# Side-chain preferences of a minibinder against a Bacilli glutaredoxin domain

The surface that the binder covers on its target, a glutaredoxin domain-containing protein from Bacilli, consists of a helical stretch and the neighbouring strands, where hydrophobic side chains lie among charged ones. All structures and binding outcomes here are computed, and none comes from an experiment.

Target sequence: MAKKIDVVVWSKQGCSYCEEVKAYLQGQGITYRTVDVTHNDAFRDILDTKYGVRYVPVVEIGSSEDGVYKAVTELGLEHIKTALAIHLPTQV

Starting minibinder, 65 residues: QRSAAEERRRERRLFRLYIKYSREIDAAGDVEYAEEMKRMLAFLMRLSLSREAKREFDRAIRAAQ

Computed backbone of the complex, before any changes:
Amino acid sequence: MAKKIDVVVWSKQGCSYCEEVKAYLQGQGITYRTVDVTHNDAFRDILDTKYGVRYVPVVEIGSSEDGVYKAVTELGLEHIKTALAIHLPTQV
Amino acid sequence: QRSAAEERRRERRLFRLYIKYSREIDAAGDVEYAEEMKRMLAFLMRLSLSREAKREFDRAIRAAQ
Repeated sequence: MAKKIDVVVWSKQGCSYCEEVKAYLQGQGITYRTVDVTHNDAFRDILDTKYGVRYVPVVEIGSSEDGVYKAVTELGLEHIKTALAIHLPTQV
Repeated sequence: QRSAAEERRRERRLFRLYIKYSREIDAAGDVEYAEEMKRMLAFLMRLSLSREAKREFDRAIRAAQ
């Protein structure tokens, strides 16, 4: 088994771009967790403290082995693809 | 580029948020829900911390229980 990647998608209900991001990850076979901020001020406060934004989607990508994580806060799947390419050793 | 001072400030803010919301979650009175939610909060907060900060965060969580 190669090194594990942790992917966290911060999302909300009724967010079409959030669904686009999840569909992309699913289509790539990438395991991810979701964090629903719809009715959860605690989750929005954490996001704001970590990355300075209160909007979603935000995608955190990292490795627990290295303890190095990046967040994609920019809109557009191209930013997520670029961030994933750093952590993915091979494409099929 | 992150400064050490900026990183420490972010770490303290995250810990204060953990304490605040852990107390609110505990006040709801559902023990199993509270345990699950606090584990999720700790995970989300720890994800971007340095190794040293993770150790300090974990110690502080244990002391708060």

The binder's first helix runs along target Ala42, Asp45, Thr49 and Lys50. Its second covers target Phe43 and Ile46 and extends onto the strands. Each round edits the baseline, the best binder so far, and is ranked against it.

## The hydrophobic centre and its borders

Round 1 puts aspartate in place of Leu44 and isoleucine in place of Met45, and the design ranks lower. Position 44 keeps its backbone hydrogen bond to target Lys50 but gives up target Trp10, Val35 and Phe43, while position 45 still meets target Ile46. A carboxylate probably suits that hydrophobic patch poorly, although the edits are not tested separately.

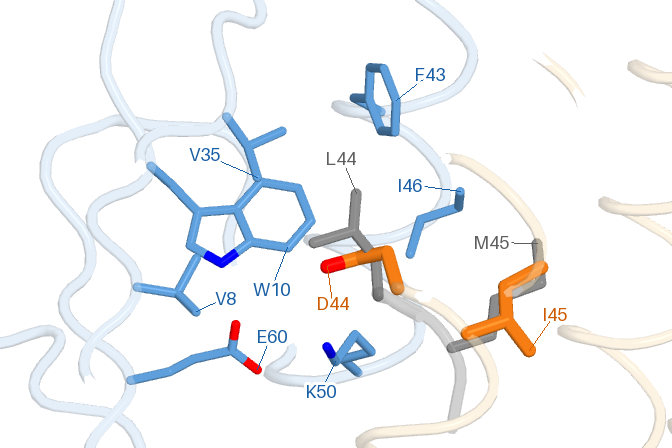
Aspartate in place of Leu44 and isoleucine in place of Met45 near target Trp10, Phe43 and Ile46, with old side chains gray, new ones orange and target residues blue. Dashes in these pictures mark polar contacts in a single prediction; the text goes by what most predictions agree on, which may be fewer bonds.

With asparagine in place of Leu14, phenylalanine in place of Tyr21 and glutamate in place of the binder's Phe43, round 2 ranks far lower. The original residues touch both the target's helix and its strands. The variant cannot be placed reliably on the target, so no new contacts are available to explain the drop.

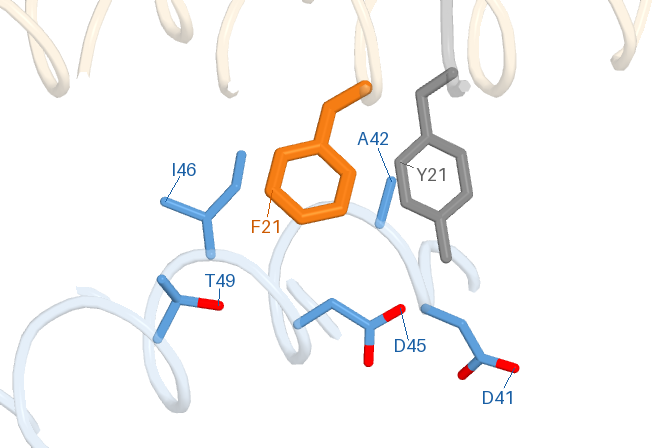
Phenylalanine in place of Tyr21, beside target Asp41, Ala42 and Asp45.

Round 3, methionine in place of Leu41, ranks far higher and becomes the baseline. This second-helix position exchanges contact with target Phe43 for target Ile46, and binder Tyr21 now also reaches target Asp41. The flexible, unbranched methionine plausibly fits this hydrophobic surface more closely than leucine does.

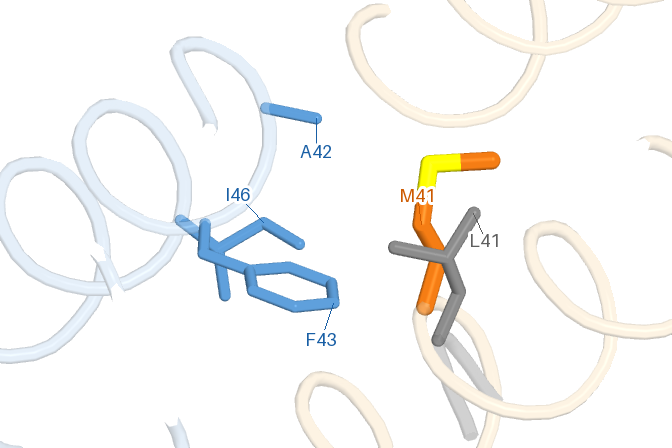
Methionine in place of Leu41, with target Ala42, Phe43 and Ile46.

## The third helix

Histidine in place of Arg51 and tyrosine in place of Lys54 leave round 4 ranked far lower. Arg51 only grazes target Glu65 and Asp66, and Lys54 donates a hydrogen bond to the backbone of target Gly67; neither replacement holds a lasting contact. Positive charge near this acidic stretch may matter more than such sparse contacts suggest.

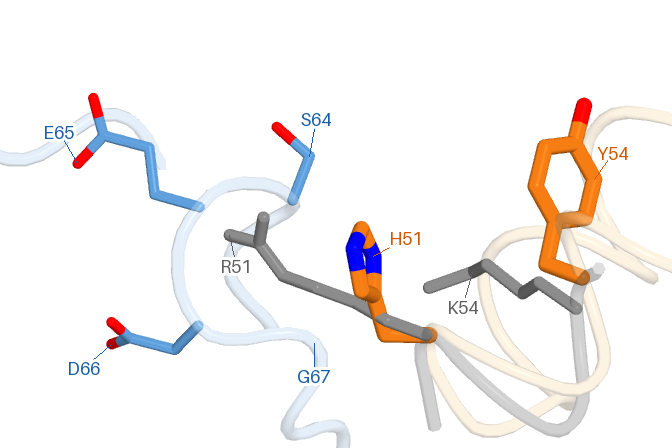
Histidine in place of Arg51 and tyrosine in place of Lys54, near target Glu65, Asp66 and Gly67.

## Around target Asp45 and Ile46

Round 5 combines methionine in place of Leu14, isoleucine in place of Lys20 and phenylalanine in place of Tyr21. It ranks far lower. Met14 retains contact with target Thr49 and Lys50, but Phe21, lacking a hydroxyl, loses the hydrogen bond to target Asp45 and the contact with target Asp41. Ile20 also removes a positive charge from the fringe of Asp45, so the cost may lie in depriving that carboxylate of polar partners.

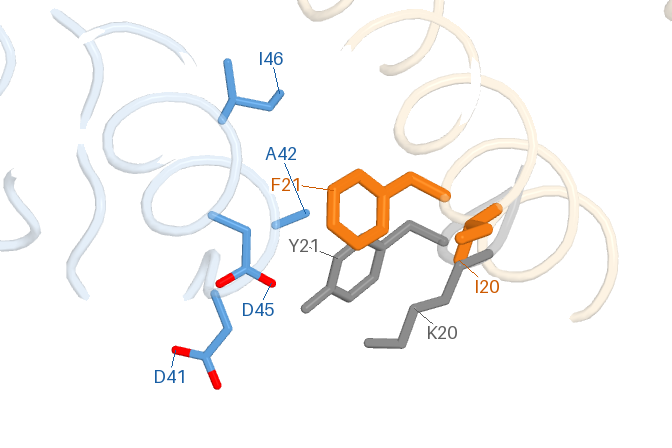
Phenylalanine in place of Tyr21 and isoleucine in place of Lys20, near target Asp41 and Asp45.

The ranking is about level in round 6, with methionine in place of Arg2, arginine in place of Lys20 and histidine in place of Tyr21. His21 loses target Asp41 but preserves the hydrogen bond to target Asp45, with which Arg20 forms a salt bridge. Position 2 has no stable contact either way. This is consistent with Asp45 needing a polar partner, though the edits are not kept.

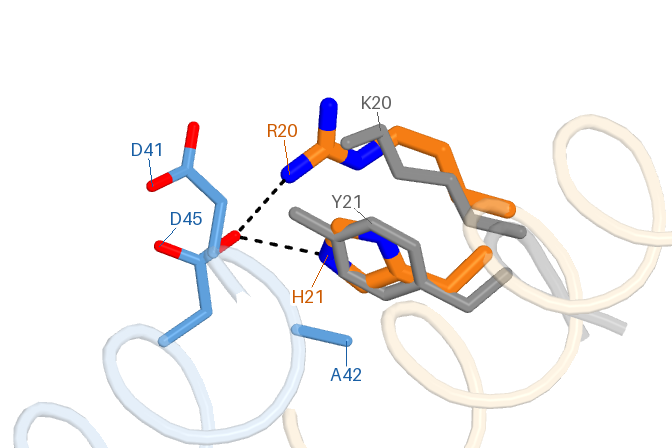
Histidine in place of Tyr21 and arginine in place of Lys20, with target Ala42 and Asp45.

Round 7 puts arginine in place of Glu35 and isoleucine in place of Met45; it ranks higher, and both edits are carried forward. Position 35 stays clear of the target, and Ile45 rests against target Ile46 as methionine did. Elsewhere, binder Leu17 gains contact with Ile46, and binder Ser48 touches and hydrogen-bonds to target Lys50. Either edit could be responsible, but isoleucine's presence here points further to aspartate as the liability in round 1.

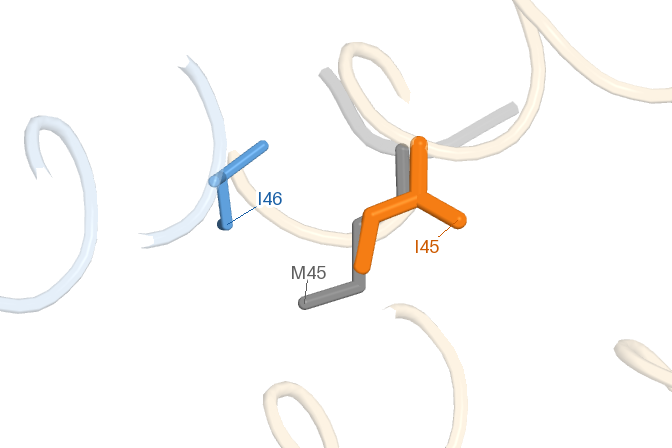
Isoleucine in place of Met45, next to target Ile46.

## The flanks: target strands and the binder's first helix

Tyrosine in place of Arg2, leucine in place of the binder's Phe43 and tryptophan in place of Leu47 rank lower in round 8. Tyr2 forfeits a hydrogen bond that Arg2 now makes to the backbone of target Lys50, and Leu43 keeps target Arg33 but loses Val8. Trp47 spreads beyond target Tyr69 to Asp6, Glu60, Ile61 and Gly62, so a wider footprint does not guarantee a higher rank.

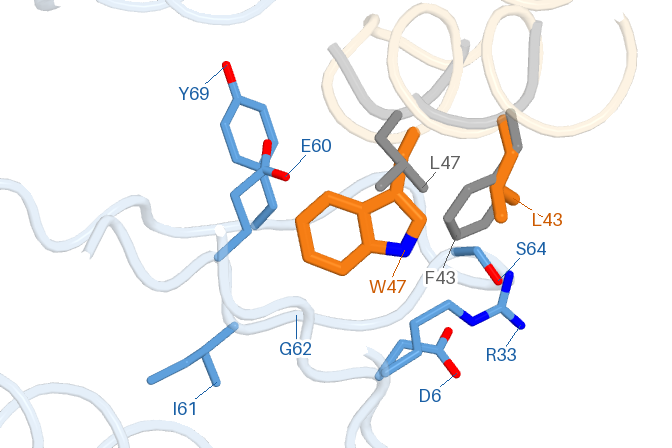
Tryptophan in place of Leu47 and leucine in place of binder Phe43, with target Arg33, Glu60 and Tyr69.

Round 9, with lysine in place of Arg10 and leucine in place of the binder's Phe43, ranks about the same, and the baseline stands. Lys10 holds target Thr49 but not Lys50, Leu43 again loses target Val8, and binder Arg2 loses its hydrogen bond. Since these losses are tolerated, the drop in round 8 may owe more to its new aromatic residues.

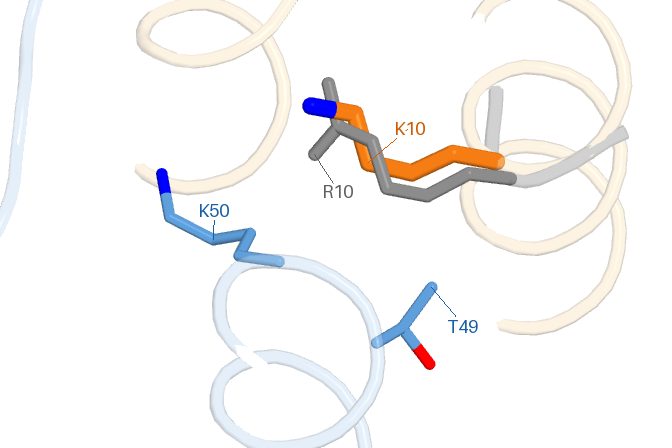
Lysine in place of Arg10, beside target Thr49 and Lys50.

Serine in place of Tyr21, the sole edit of round 10, ranks lower. Tyrosine lies across target Asp41, Ala42 and Asp45 and hydrogen-bonds to the last, whereas serine merely brushes Ala42. A hydroxyl apparently needs a long enough side chain to deliver it, and new contacts elsewhere with target Asn40 and Phe43 do not compensate.

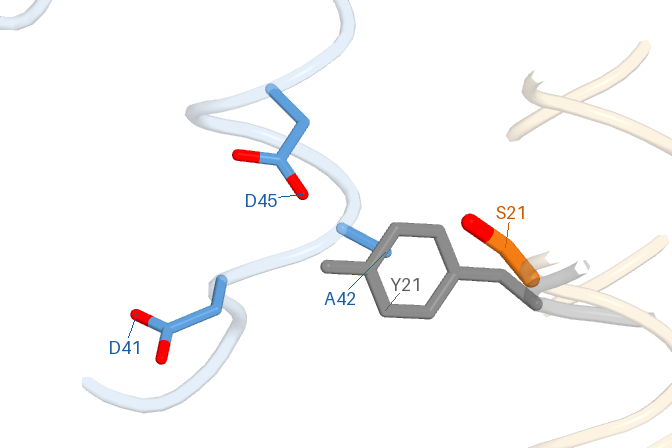
Serine in place of Tyr21, with target Asp41, Ala42 and Asp45.

In round 11, threonine in place of Leu47 leaves the rank essentially unchanged and is not retained. Threonine still meets target Tyr69 and adds a hydrogen bond to target Lys50, while binder Ser48 loses its own bond to that lysine. One hydroxyl may simply substitute for another.

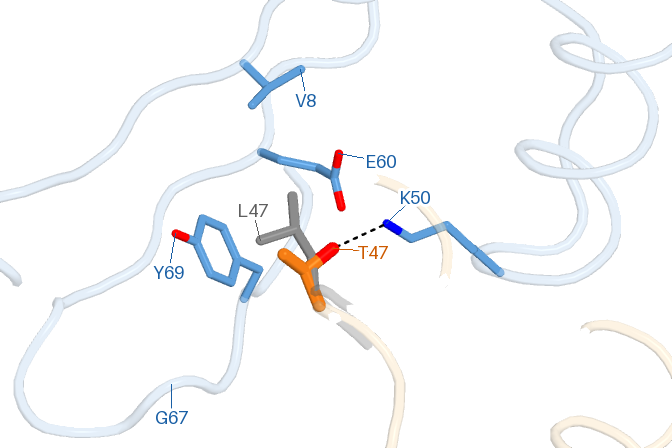
Threonine in place of Leu47, near target Lys50 and Tyr69.

## Around target Thr49 and Lys50

Round 12 brings glutamate in place of Arg2, methionine in place of Arg10 and tryptophan in place of Leu14, and it ranks lower. Glu2 lacks the bond to the backbone of target Lys50, and Met10 loses Lys50 and scarcely reaches target Thr49. Trp14 lies against both residues and target Ile46. Its bulk could be displacing position 10, one helical turn away, though the edits are confounded.

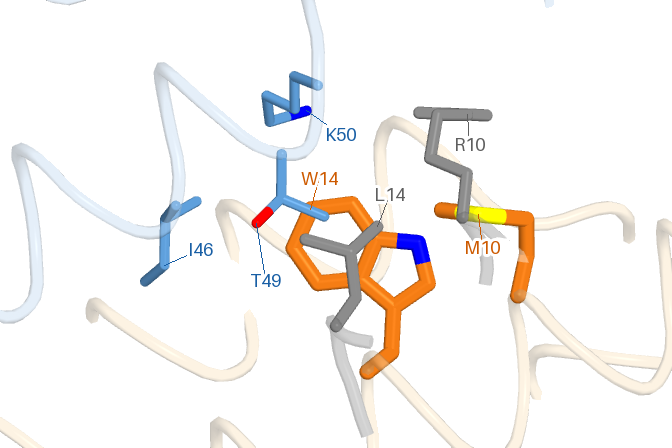
Tryptophan in place of Leu14 and methionine in place of Arg10, with target Ile46, Thr49 and Lys50.

Glutamine in place of Glu7, methionine in place of Arg10 and arginine in place of Glu52 rank higher in round 13, and all three join the baseline. With Leu14 present, Met10 covers target Thr49 and Lys50 as arginine did, while positions 7 and 52 make no persistent contact. The contacts do not explain the gain. Removing a positive charge beside Lys50 is one possible contribution.

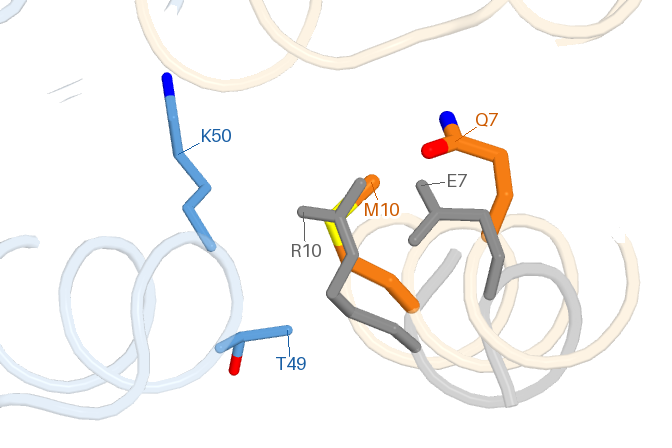
Methionine in place of Arg10 and glutamine in place of Glu7, with target Thr49 and Lys50.

## The rim, from target Tyr69 to the helix

Round 14 ranks lower with isoleucine in place of Arg2 and glycine in place of Leu47. Ile2 cannot reproduce arginine's hydrogen bond to target Lys50, and Gly47 exchanges side-chain packing against target Tyr69 for a bond between their backbones. Lost packing and glycine's low helix propensity may both contribute.

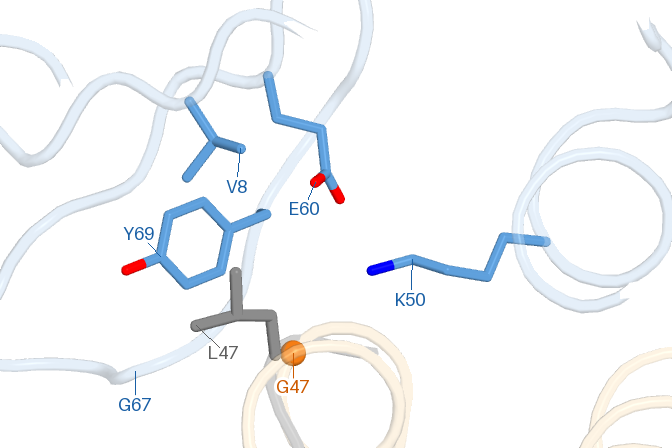
Glycine in place of Leu47, near target Glu60 and Tyr69.

Round 15 puts arginine in place of Tyr21, tryptophan in place of the binder's Phe43 and arginine in place of Leu47; the result ranks lower. Arg21 forms a salt bridge with target Asp45, and Trp43 retains target Val8 and Arg33. Arg47 pairs with target Asp6 and Glu60 but also approaches target Lys50. That repulsion, together with the cost of stripping water from charged groups, may outweigh the new bridges.

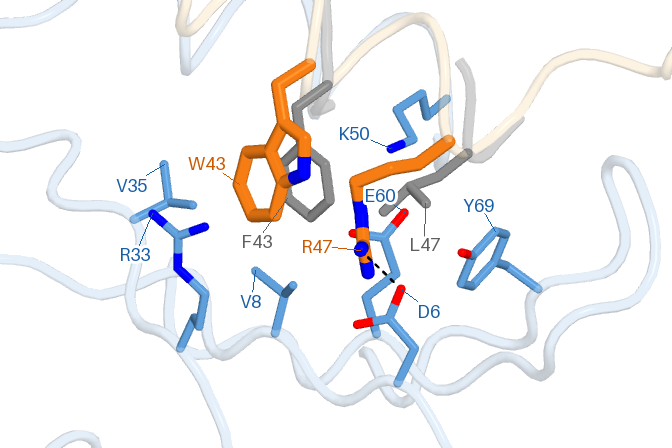
Arginine in place of Leu47 and tryptophan in place of binder Phe43, with target Asp6, Arg33, Lys50 and Glu60.

Valine in place of Ile45, tyrosine in place of Leu47 and glutamate in place of Ser48 rank far lower in round 16. Val45 and Tyr47 keep their respective target partners, Ile46 and Tyr69. Glu48 hydrogen-bonds to target Tyr51 instead of Lys50 and sits close to target Glu60. Repulsion between the carboxylates is a plausible cause, though it is not isolated.

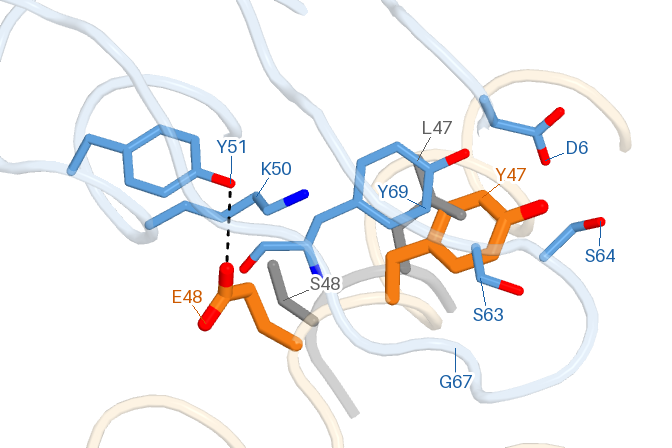
Tyrosine in place of Leu47 and glutamate in place of Ser48, near target Lys50, Tyr51 and Tyr69.

With methionine in place of Arg13 and asparagine in place of the binder's Phe43, round 17 ranks on a par with the baseline, which stays. Met13 preserves the contact with target Thr49, while Asn43 lets go of target Val8 and Arg33. As in round 9, the binder's ring at this position appears dispensable.

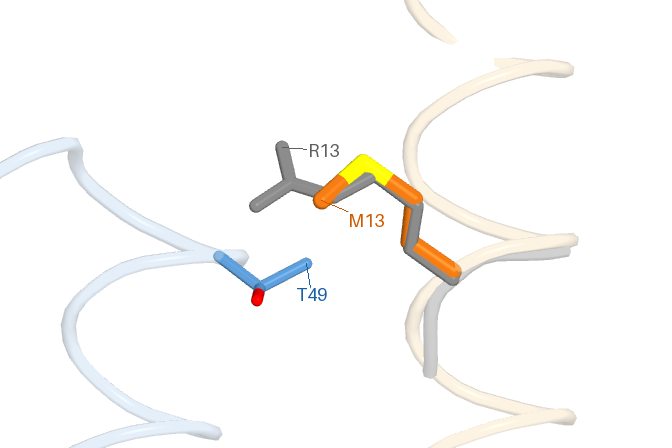
Methionine in place of Arg13, beside target Thr49.

## The interface as a whole

The best design is that of round 13, which ranks far higher than the start and has a confidently predicted interface. It differs from the start by Gln7, Met10, Arg35, Met41, Ile45 and Arg52.

Final sequence: QRSAAEQRRMERRLFRLYIKYSREIDAAGDVEYAREMKRMMAFLIRLSLSRRAKREFDRAIRAAQ

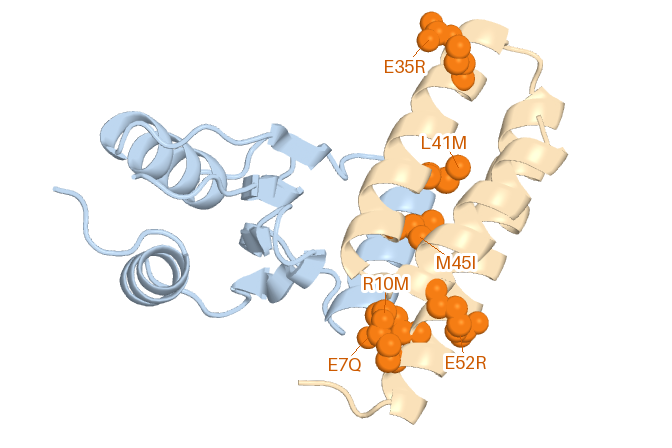
The final complex, with the target pale blue, the binder pale orange and side chains that differ from the start as orange spheres.

The predictions favor a hydrophobic centre on the binder's second helix: leucine at 44 against target Trp10, Val35 and Phe43, with methionine at 41 and isoleucine at 45 against target Ile46. Only Met41 is shown to raise the rank on its own. On the first helix, they favor leucine at 14 and a ring at 21 that can hydrogen-bond to target Asp45, either tyrosine or, alongside Arg20, histidine. Combined edits also suggest keeping the small, polar Ser48 beside target Lys50 and basic residues at binder positions 51 and 54.

Binder positions 10, 13 and 43 are more permissive, and 47 accepts leucine or threonine. Serine at 21 is disfavored. On the weaker evidence of combined edits, the predictions also argue against acidic residues at 44 or 48, phenylalanine at 21, tryptophan at 14, and glycine or very large side chains at 47.